Designing a minibinder against a methylated-DNA--protein-cysteine methyltransferase

The target is a methylated-DNA--protein-cysteine methyltransferase from Gemmatimonadota, a member of a DNA repair family.

Target sequence: MPGPAPDAPAAVEWTTYVSPVGRLRIVECEAGPLLVAFEPVDERLAWRVRVRGALPEVRAARGRCVRTVSWLDAYFAGPPLPRRWPWPDWLRDWWDVTPAQLAVWRTLRGVPVGATVSYEEIARTTGLVARQVGRCMATNRLAILLPCHRVVGKDGRLVGYAGGLPAKRWLLAHELRAAGVRLS

Starting binder, 71 residues: MKPPLKITKEEFIDFLKFKDKFEKYKKKYPDSKYVKKDQRNINVLINIVRATMGLSKKEFKKLYEDYKKKK

Folding the sequences together gives this model.
Amino acid sequence: MPGPAPDAPAAVEWTTYVSPVGRLRIVECEAGPLLVAFEPVDERLAWRVRVRGALPEVRAARGRCVRTVSWLDAYFAGPPLPRRWPWPDWLRDWWDVTPAQLAVWRTLRGVPVGATVSYEEIARTTGLVARQVGRCMATNRLAILLPCHRVVGKDGRLVGYAGGLPAKRWLLAHELRAAGVRLS
Amino acid sequence: MKPPLKITKEEFIDFLKFKDKFEKYKKKYPDSKYVKKDQRNINVLINIVRATMGLSKKEFKKLYEDYKKKK
């Protein structure tokens, strides 16, 4: 059993962000992003933060979500791309997640722009099987910021993505260009 | 704010040149630790380029072979 849940975050804002890869629902509190997800988002998650499996209704007001929007603006405007979002450990305190999910997401956090990792490599690092790793990817609450799009098959096949394969291809191409894959 | 993913002729040629350089490196140093990492990234790029240009594996292979003949 995880420890006591923290209080629900205060001053929660939401917005829709129009991007080259589709519409993204953003939820942000003073501490940072709580959700970045491709619309249409599961209604249960659109404006809520899950805390220890019991999610009190957290009232989110339409707002600017300035920190997350500014980062995404810089990301899509690049190159250069913004520095990796500093994924804070406090997110585990506001999400009802398993130790397996946290382990996978921490590994993802370490995959930089211009790199990929295989499902099998993550499975080896975390002690999970590849299918479990895939299920953990499907529950990613911070699309793009937590780079599940950088996880591919060992042979380079893209496999799947919550935003669809066109979005995954777009994000990977964008990042590989920024990392200087071309020698021109 | 929804530009489609596109690949220019220059970008495509640059990718083929990069692939050719990698294949020569791999042939010369097949046990290099860099070959495994770079091979996956090149395979990702091939899949992206093929999907973007609507190319089958066979069609891409032909274009790459034609590139090698002309250089």

The site combines a target helix, running through Trp170 and Arg177, with loops around Pro20, Thr116 and Gly156. All structures and binding effects described here are computed predictions, not measurements. Each candidate is compared with the template, the best design so far. Replacements are always in the binder, and the residues they touch are the target's.

1. Leu5, in the binder's opening loop, rests against the target's Trp170, and Leu45, in its second helix, against Leu176. Is Leu5Gln/Leu45Met predicted to be neutral for binding? Yes, roughly, and the template stays. Both contacts survive and Gln5 also reaches Arg177, so these similarly long side chains seem adequate substitutes.

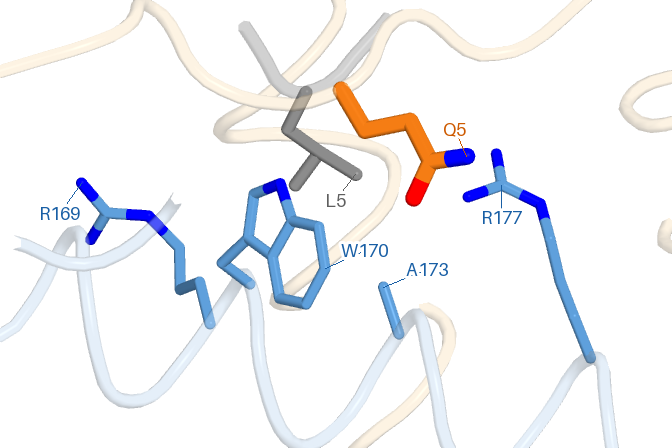
Leu5Gln near the target's Trp170 and Arg177, with the old side chain gray, the new one orange and target residues blue. Each close-up shows one of several predicted models, with close polar atoms joined by dashes; a bond that most other predictions lack is treated as absent in the text.

2. Binder Arg40 hydrogen-bonds to Thr116, forms a salt bridge with Glu121 and lies against Val117, Val152 and Lys154, while Ala51 touches Arg169. Is the Arg40Lys/Ala51Arg variant expected to hold onto the target as well as before? No, less well, and no reliable pose emerges. Lysine offers fewer hydrogen bonds, and Arg51 might repel the target's Arg169; either could be responsible.

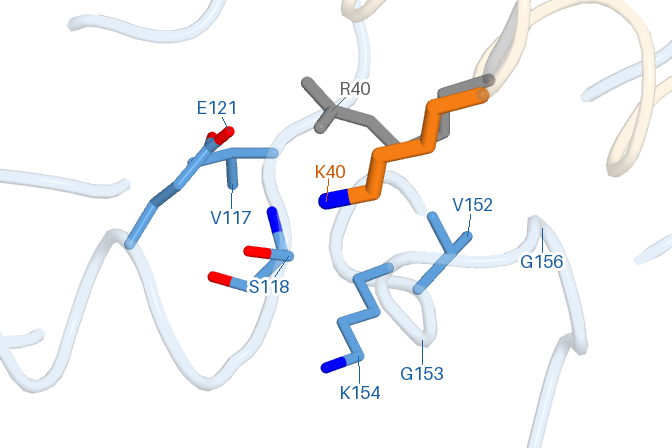
Arg40Lys, overlaid on the template's pose, near the target's Glu121 and Val152.

3. Binder Pro4 grazes Trp170, Asp14 grazes Ser184, Ile42 has no lasting contact and Leu45 meets Leu176. Would Pro4Lys/Asp14Asn/Ile42Val/Leu45Gln make predicted binding worse or better? Better, and this becomes the template. The Lys4 backbone hydrogen-bonds to Trp170, Gln45 still meets Leu176, and binder Pro3 gains Val21, Pro166 and Ala167. Removing a rigid proline may let the loop settle, though no replacement can be credited alone.

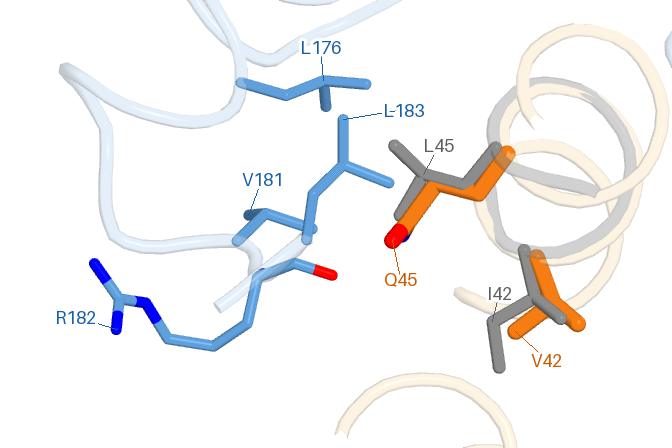
Leu45Gln and Ile42Val with the target's Leu176, Val181, Arg182 and Leu183.

4. Binder Lys6 hydrogen-bonds through its backbone to Arg177. Does Lys6Glu push the predicted affinity up or down? Up, by a large margin, and Glu6 is carried forward. The backbone bond is unchanged, so the contacts do not explain the gain. A negative charge plausibly suits this arginine-rich part of the target better than a positive one.

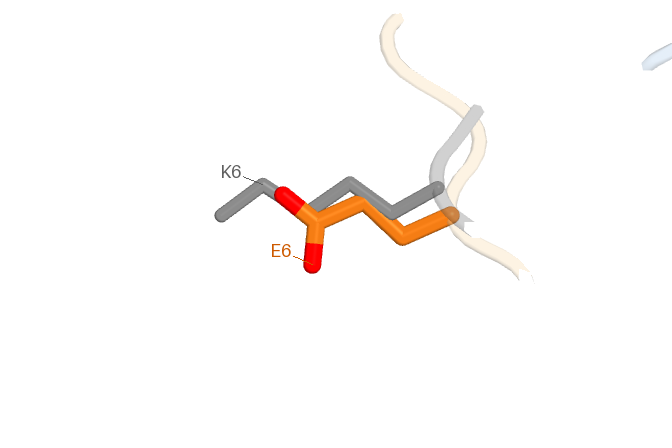
Lys6Glu, with no target residue close enough to be drawn.

5. Binder Leu5 now lies against Arg169, Trp170 and Ala173, Arg40 bonds to Thr116 and Glu121, and Asn43 and Asn47 bond to the backbones of Asp155 and Gly156. Does Leu5Met/Arg40Leu/Asn43Tyr/Asn47Ser give better predicted affinity than the template has? No, far poorer, with no dependable pose. Altering three polar contacts together probably undoes the grip on the target's loops.

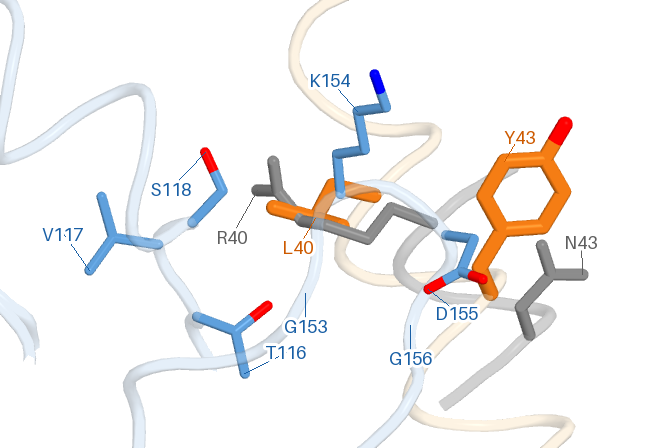
Arg40Leu and Asn43Tyr near the target's Thr116, Asp155 and Gly156.

6. Binder Pro3 sits against Val21, Pro166, Ala167 and Trp170, while Phe18, in the first helix, has no persistent contact at this stage. Is Pro3Ile/Phe18Tyr neutral for computed binding? No, it is beneficial, and both are kept. Ile3 touches the same nonpolar patch, perhaps filling it better, and Tyr18 meets Arg182. Binder Met1 and Asn14 also gain contacts, with Gly22 and Ser184.

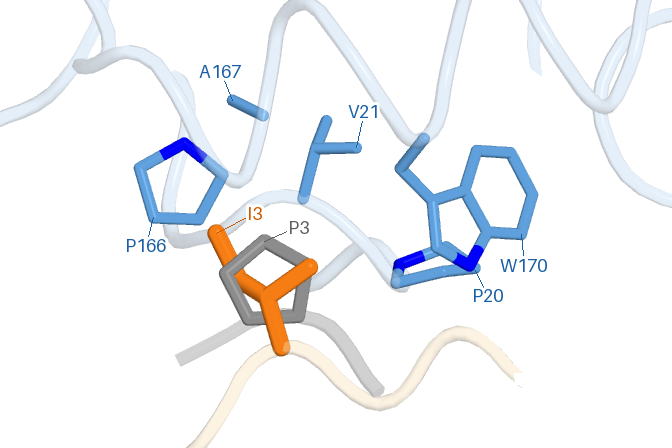
Pro3Ile beside the target's Val21, Pro166, Ala167 and Trp170.

7. Binder Ile3 covers that patch, Glu11 forms a salt bridge with Arg177, Arg40 another with Glu121, and Ile48 touches Arg169. Is Ile3Val/Glu11Arg/Arg40Thr/Ile48Ser predicted to hold on as well as the template? No, far less well, and its placement is uncertain. Neither salt bridge can form with these side chains, a likely cause, though the smaller residues at 3 and 48 may contribute.

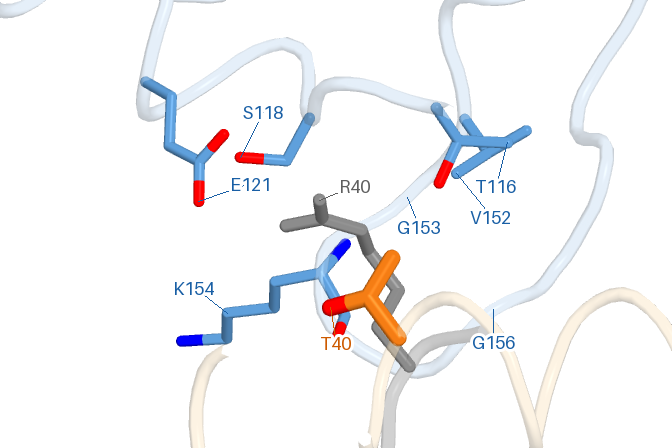
Arg40Thr, overlaid on the template's pose, near the target's Thr116 and Glu121.

8. Binder Arg40 still links Thr116 and Glu121. Would Arg40Lys on its own make modelled binding worse or better? Much worse, leaving no trustworthy pose. Positive charge alone is apparently insufficient: arginine's flat, branched tip can donate hydrogen bonds to several partners in a geometry that lysine cannot copy.

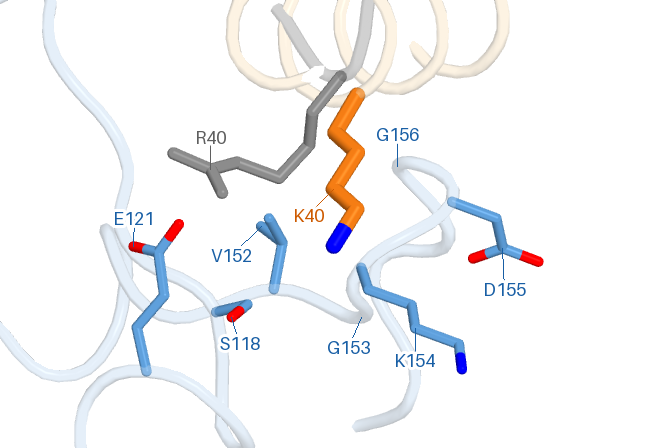
Arg40Lys, overlaid on the template's pose, near the target's Glu121 and Lys154.

9. Binder Ile3 touches the patch around Val21, Glu6 bonds to Arg177, Asn14 meets Ser184, and Arg40 holds Thr116 and Glu121. Which way does Ile3Leu/Glu6Leu/Asn14Asp/Arg40Leu push the expected affinity? Sharply down, with no convincing pose. Leucine cannot make Arg40's polar bonds, which may be explanation enough, so we learn little about the other replacements.

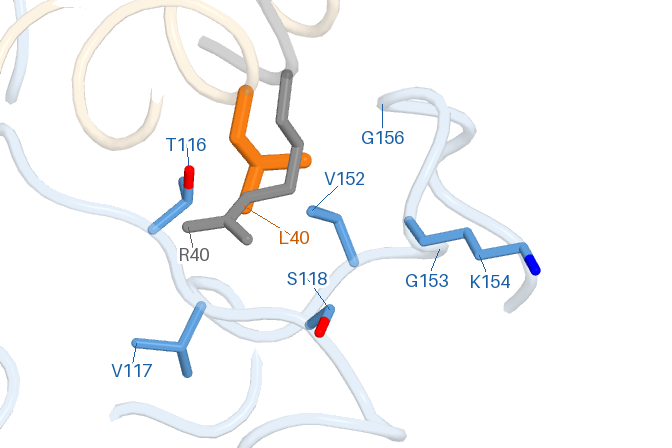
Arg40Leu near the target's Thr116, Val117 and Val152.

10. Binder Asn41 hydrogen-bonds to Thr116 and Asn43 to Asp155, while Ile48 and Ala51 both touch Arg169. Does Asn41Val/Asn43Leu/Ile48Ala/Ala51Asp improve on the template's predicted affinity? No, it is far poorer, and the binder cannot be placed reliably. Arg40 is still present, so it evidently cannot suffice alone. Lost hydrogen bonds and reduced packing could both contribute.

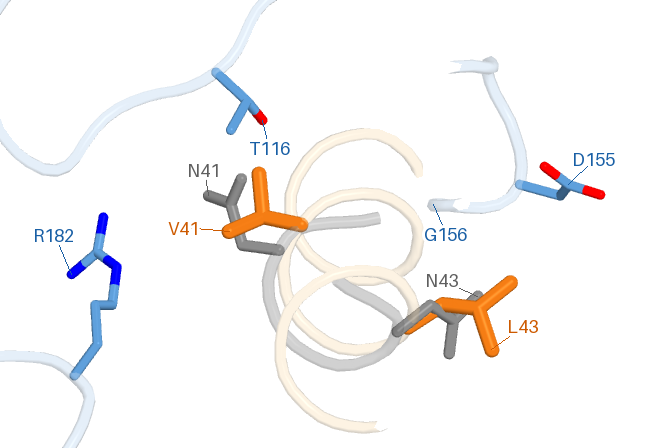
Asn41Val and Asn43Leu, overlaid on the template's pose, near the target's Thr116 and Asp155.

11. The backbone of binder Lys4 bonds to Trp170, and Asn47 bonds to the backbone of Gly156. Is Lys4Glu/Asn47Leu a neutral change in the prediction? No, it is strongly detrimental, and no clear pose remains. Glutamate could still make a backbone bond, whereas leucine's side chain cannot hydrogen-bond, so position 47 is the likelier cause, though it is not isolated.

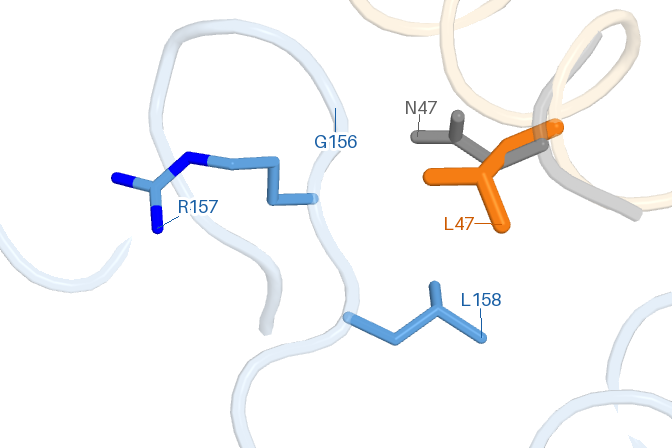
Asn47Leu beside the target's Gly156, Arg157 and Leu158.

12. Binder Leu5 lies across Arg169, Trp170 and Ala173. Is the Leu5Ser variant expected to hold on just as well? No, far less well, with no credible pose. Since glutamine was tolerated in the first candidate, on an earlier template, the trouble is probably size more than polarity: serine is too short to cover this helix surface.

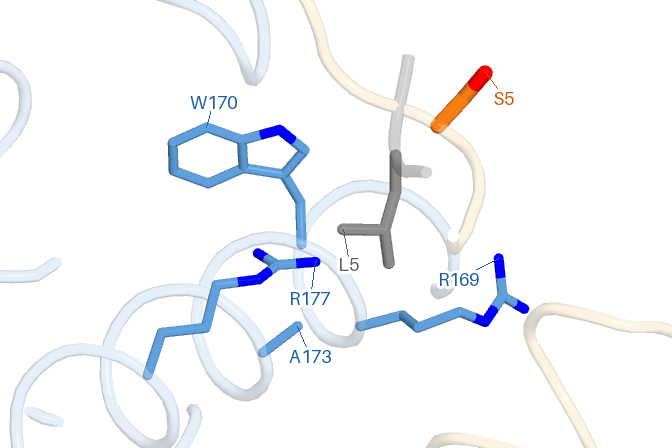
Leu5Ser facing the target's Arg169, Trp170 and Ala173.

13. Binder Lys4 and Leu5 engage Trp170, Glu11 pairs with Arg177, and Gln45 touches Leu176 and Arg182. Would Lys4Tyr/Leu5Trp/Glu11Arg/Gln45Trp leave predicted binding worse or better? Much worse. Both tryptophans find broad contact, including Arg177 and Leu183, but the binder shifts. The backbone bond at 4 and the salt bridge at 11 vanish, and Ile3 leaves Val21, Pro166 and Ala167. Added bulk and reversed charge may together displace the loop.

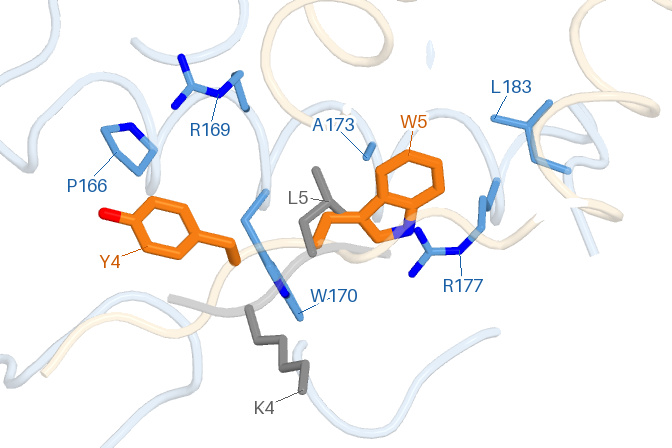
Leu5Trp and Lys4Tyr near the target's Pro166, Trp170 and Arg177.

14. Binder Leu5 rests on Trp170, Arg40 pairs with Glu121, Val44 nestles against Val152 and Gly156, and Asn47 bonds to Gly156. Does Leu5Val/Arg40Lys/Val44Phe/Asn47Tyr send the computed affinity up or down? Far down, and the pose is unresolved. Lys40 alone already had that effect, so crowding by the aromatic rings is only a possibility.

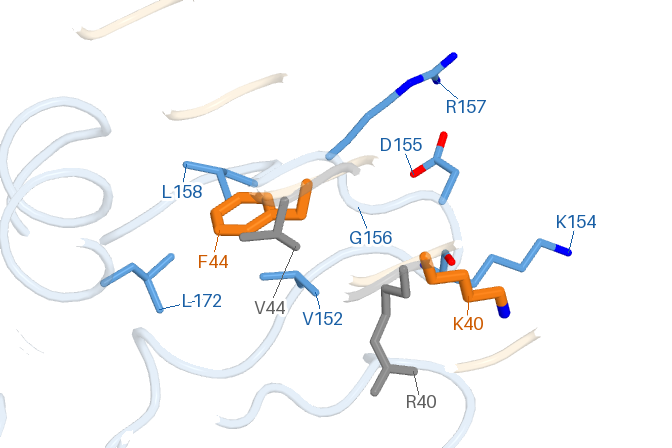
Arg40Lys and Val44Phe, overlaid on the template's pose, near the target's Val152 and Gly156.

15. Besides its polar bonds, binder Arg40 leans on Val117, Val152 and Lys154. Does Arg40Tyr give better predicted affinity than the template? No, far poorer, without a reliable pose. Tyrosine offers a flat surface and a hydroxyl but no charge for Glu121. Taken with lysine, this suggests that the site needs both arginine's charge and its shape.

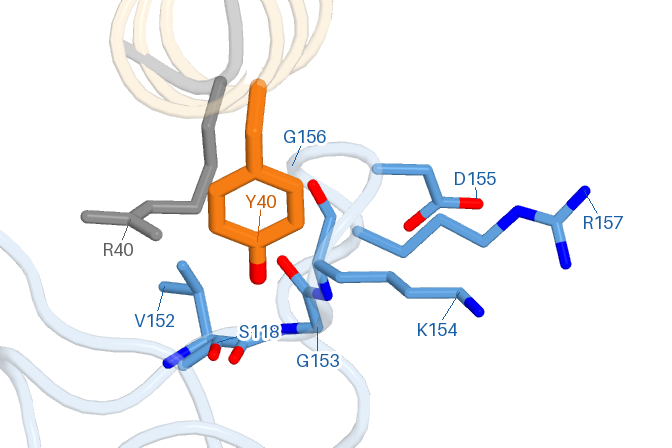
Arg40Tyr, overlaid on the template's pose, near the target's Val152 and Lys154.

16. Binder Lys4 makes its backbone bond to Trp170, and Asn43 both touches Asp155 and bonds to its backbone. Is Lys4Ser/Asn43Tyr neutral for modelled binding? No, it is detrimental. Ser4 keeps the bond to Trp170, while Tyr43 touches Asp155 without bonding to it. That missing hydrogen bond is the likeliest cost, although the loss of lysine could also matter.

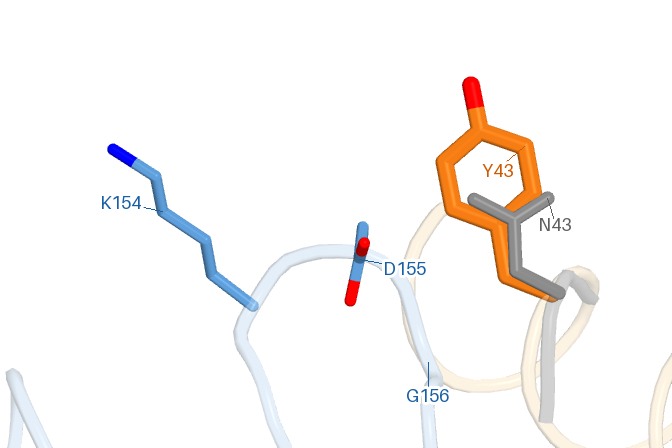
Asn43Tyr beside the target's Lys154, Asp155 and Gly156.

17. Binder Tyr29 makes no lasting contact, and Asn41 hydrogen-bonds to Thr116. Is Tyr29Asn/Asn41Leu predicted to hold on as well as before? Yes, and even better, so both are kept. Leu41 trades the hydrogen bond for contact with Leu176, and binder Asn14 loses Ser184. Nonpolar packing between the leucines plausibly explains the gain, but Asn29, still away from the target, may help indirectly.

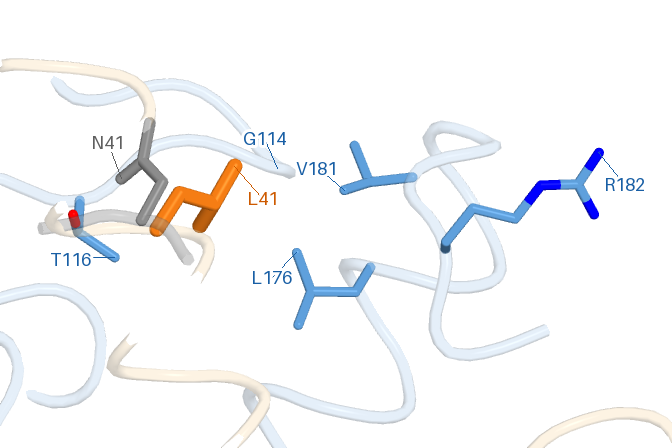
Asn41Leu near the target's Thr116, Leu176 and Val181.

This last template is the best design overall, predicted to bind far better than the start, with a confidently modelled interface. It carries Pro3Ile/Pro4Lys/Lys6Glu/Asp14Asn/Phe18Tyr/Tyr29Asn/Asn41Leu/Ile42Val/Leu45Gln.

Final sequence: MKIKLEITKEEFINFLKYKDKFEKYKKKNPDSKYVKKDQRLVNVQINIVRATMGLSKKEFKKLYEDYKKKK

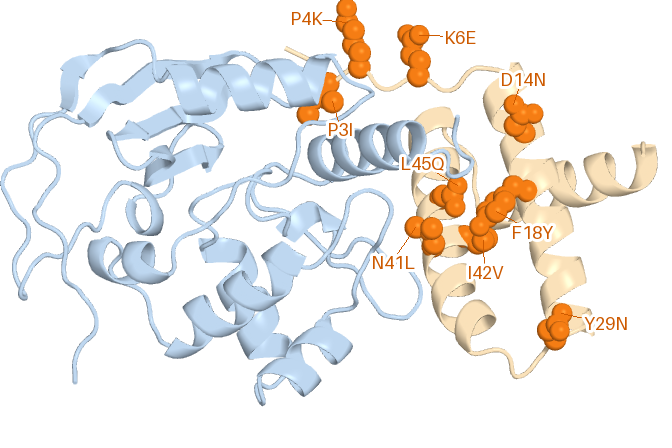
The final complex, with the target pale blue, the binder pale orange and side chains that differ from the start as orange spheres.

Against the target's loops, the predictions favor arginine at binder position 40, linking Thr116 and Glu121. They also favor keeping Asn43 and Asn47, which bond to the backbones of Asp155 and Gly156, with the compact Val44 between them, although these were changed only in combination.

Along the target's helix, they favor a side chain of leucine's length at 5, glutamate at 6, and Glu11 paired with Arg177. The best design also puts nonpolar residues at 3, against Val21 and Trp170, at 41, against Leu176, and at 48 and 51, against Arg169. Position 4 bonds through its backbone, and 45 accepts leucine, methionine or glutamine.

The predictions argue most clearly against replacing Arg40, even with lysine, and against shrinking Leu5 to serine. More tentatively, they disfavor positive charge near the target's Arg177, removing the asparagines at 43 and 47, and bulky rings that gain contact while the binder slips from its pose.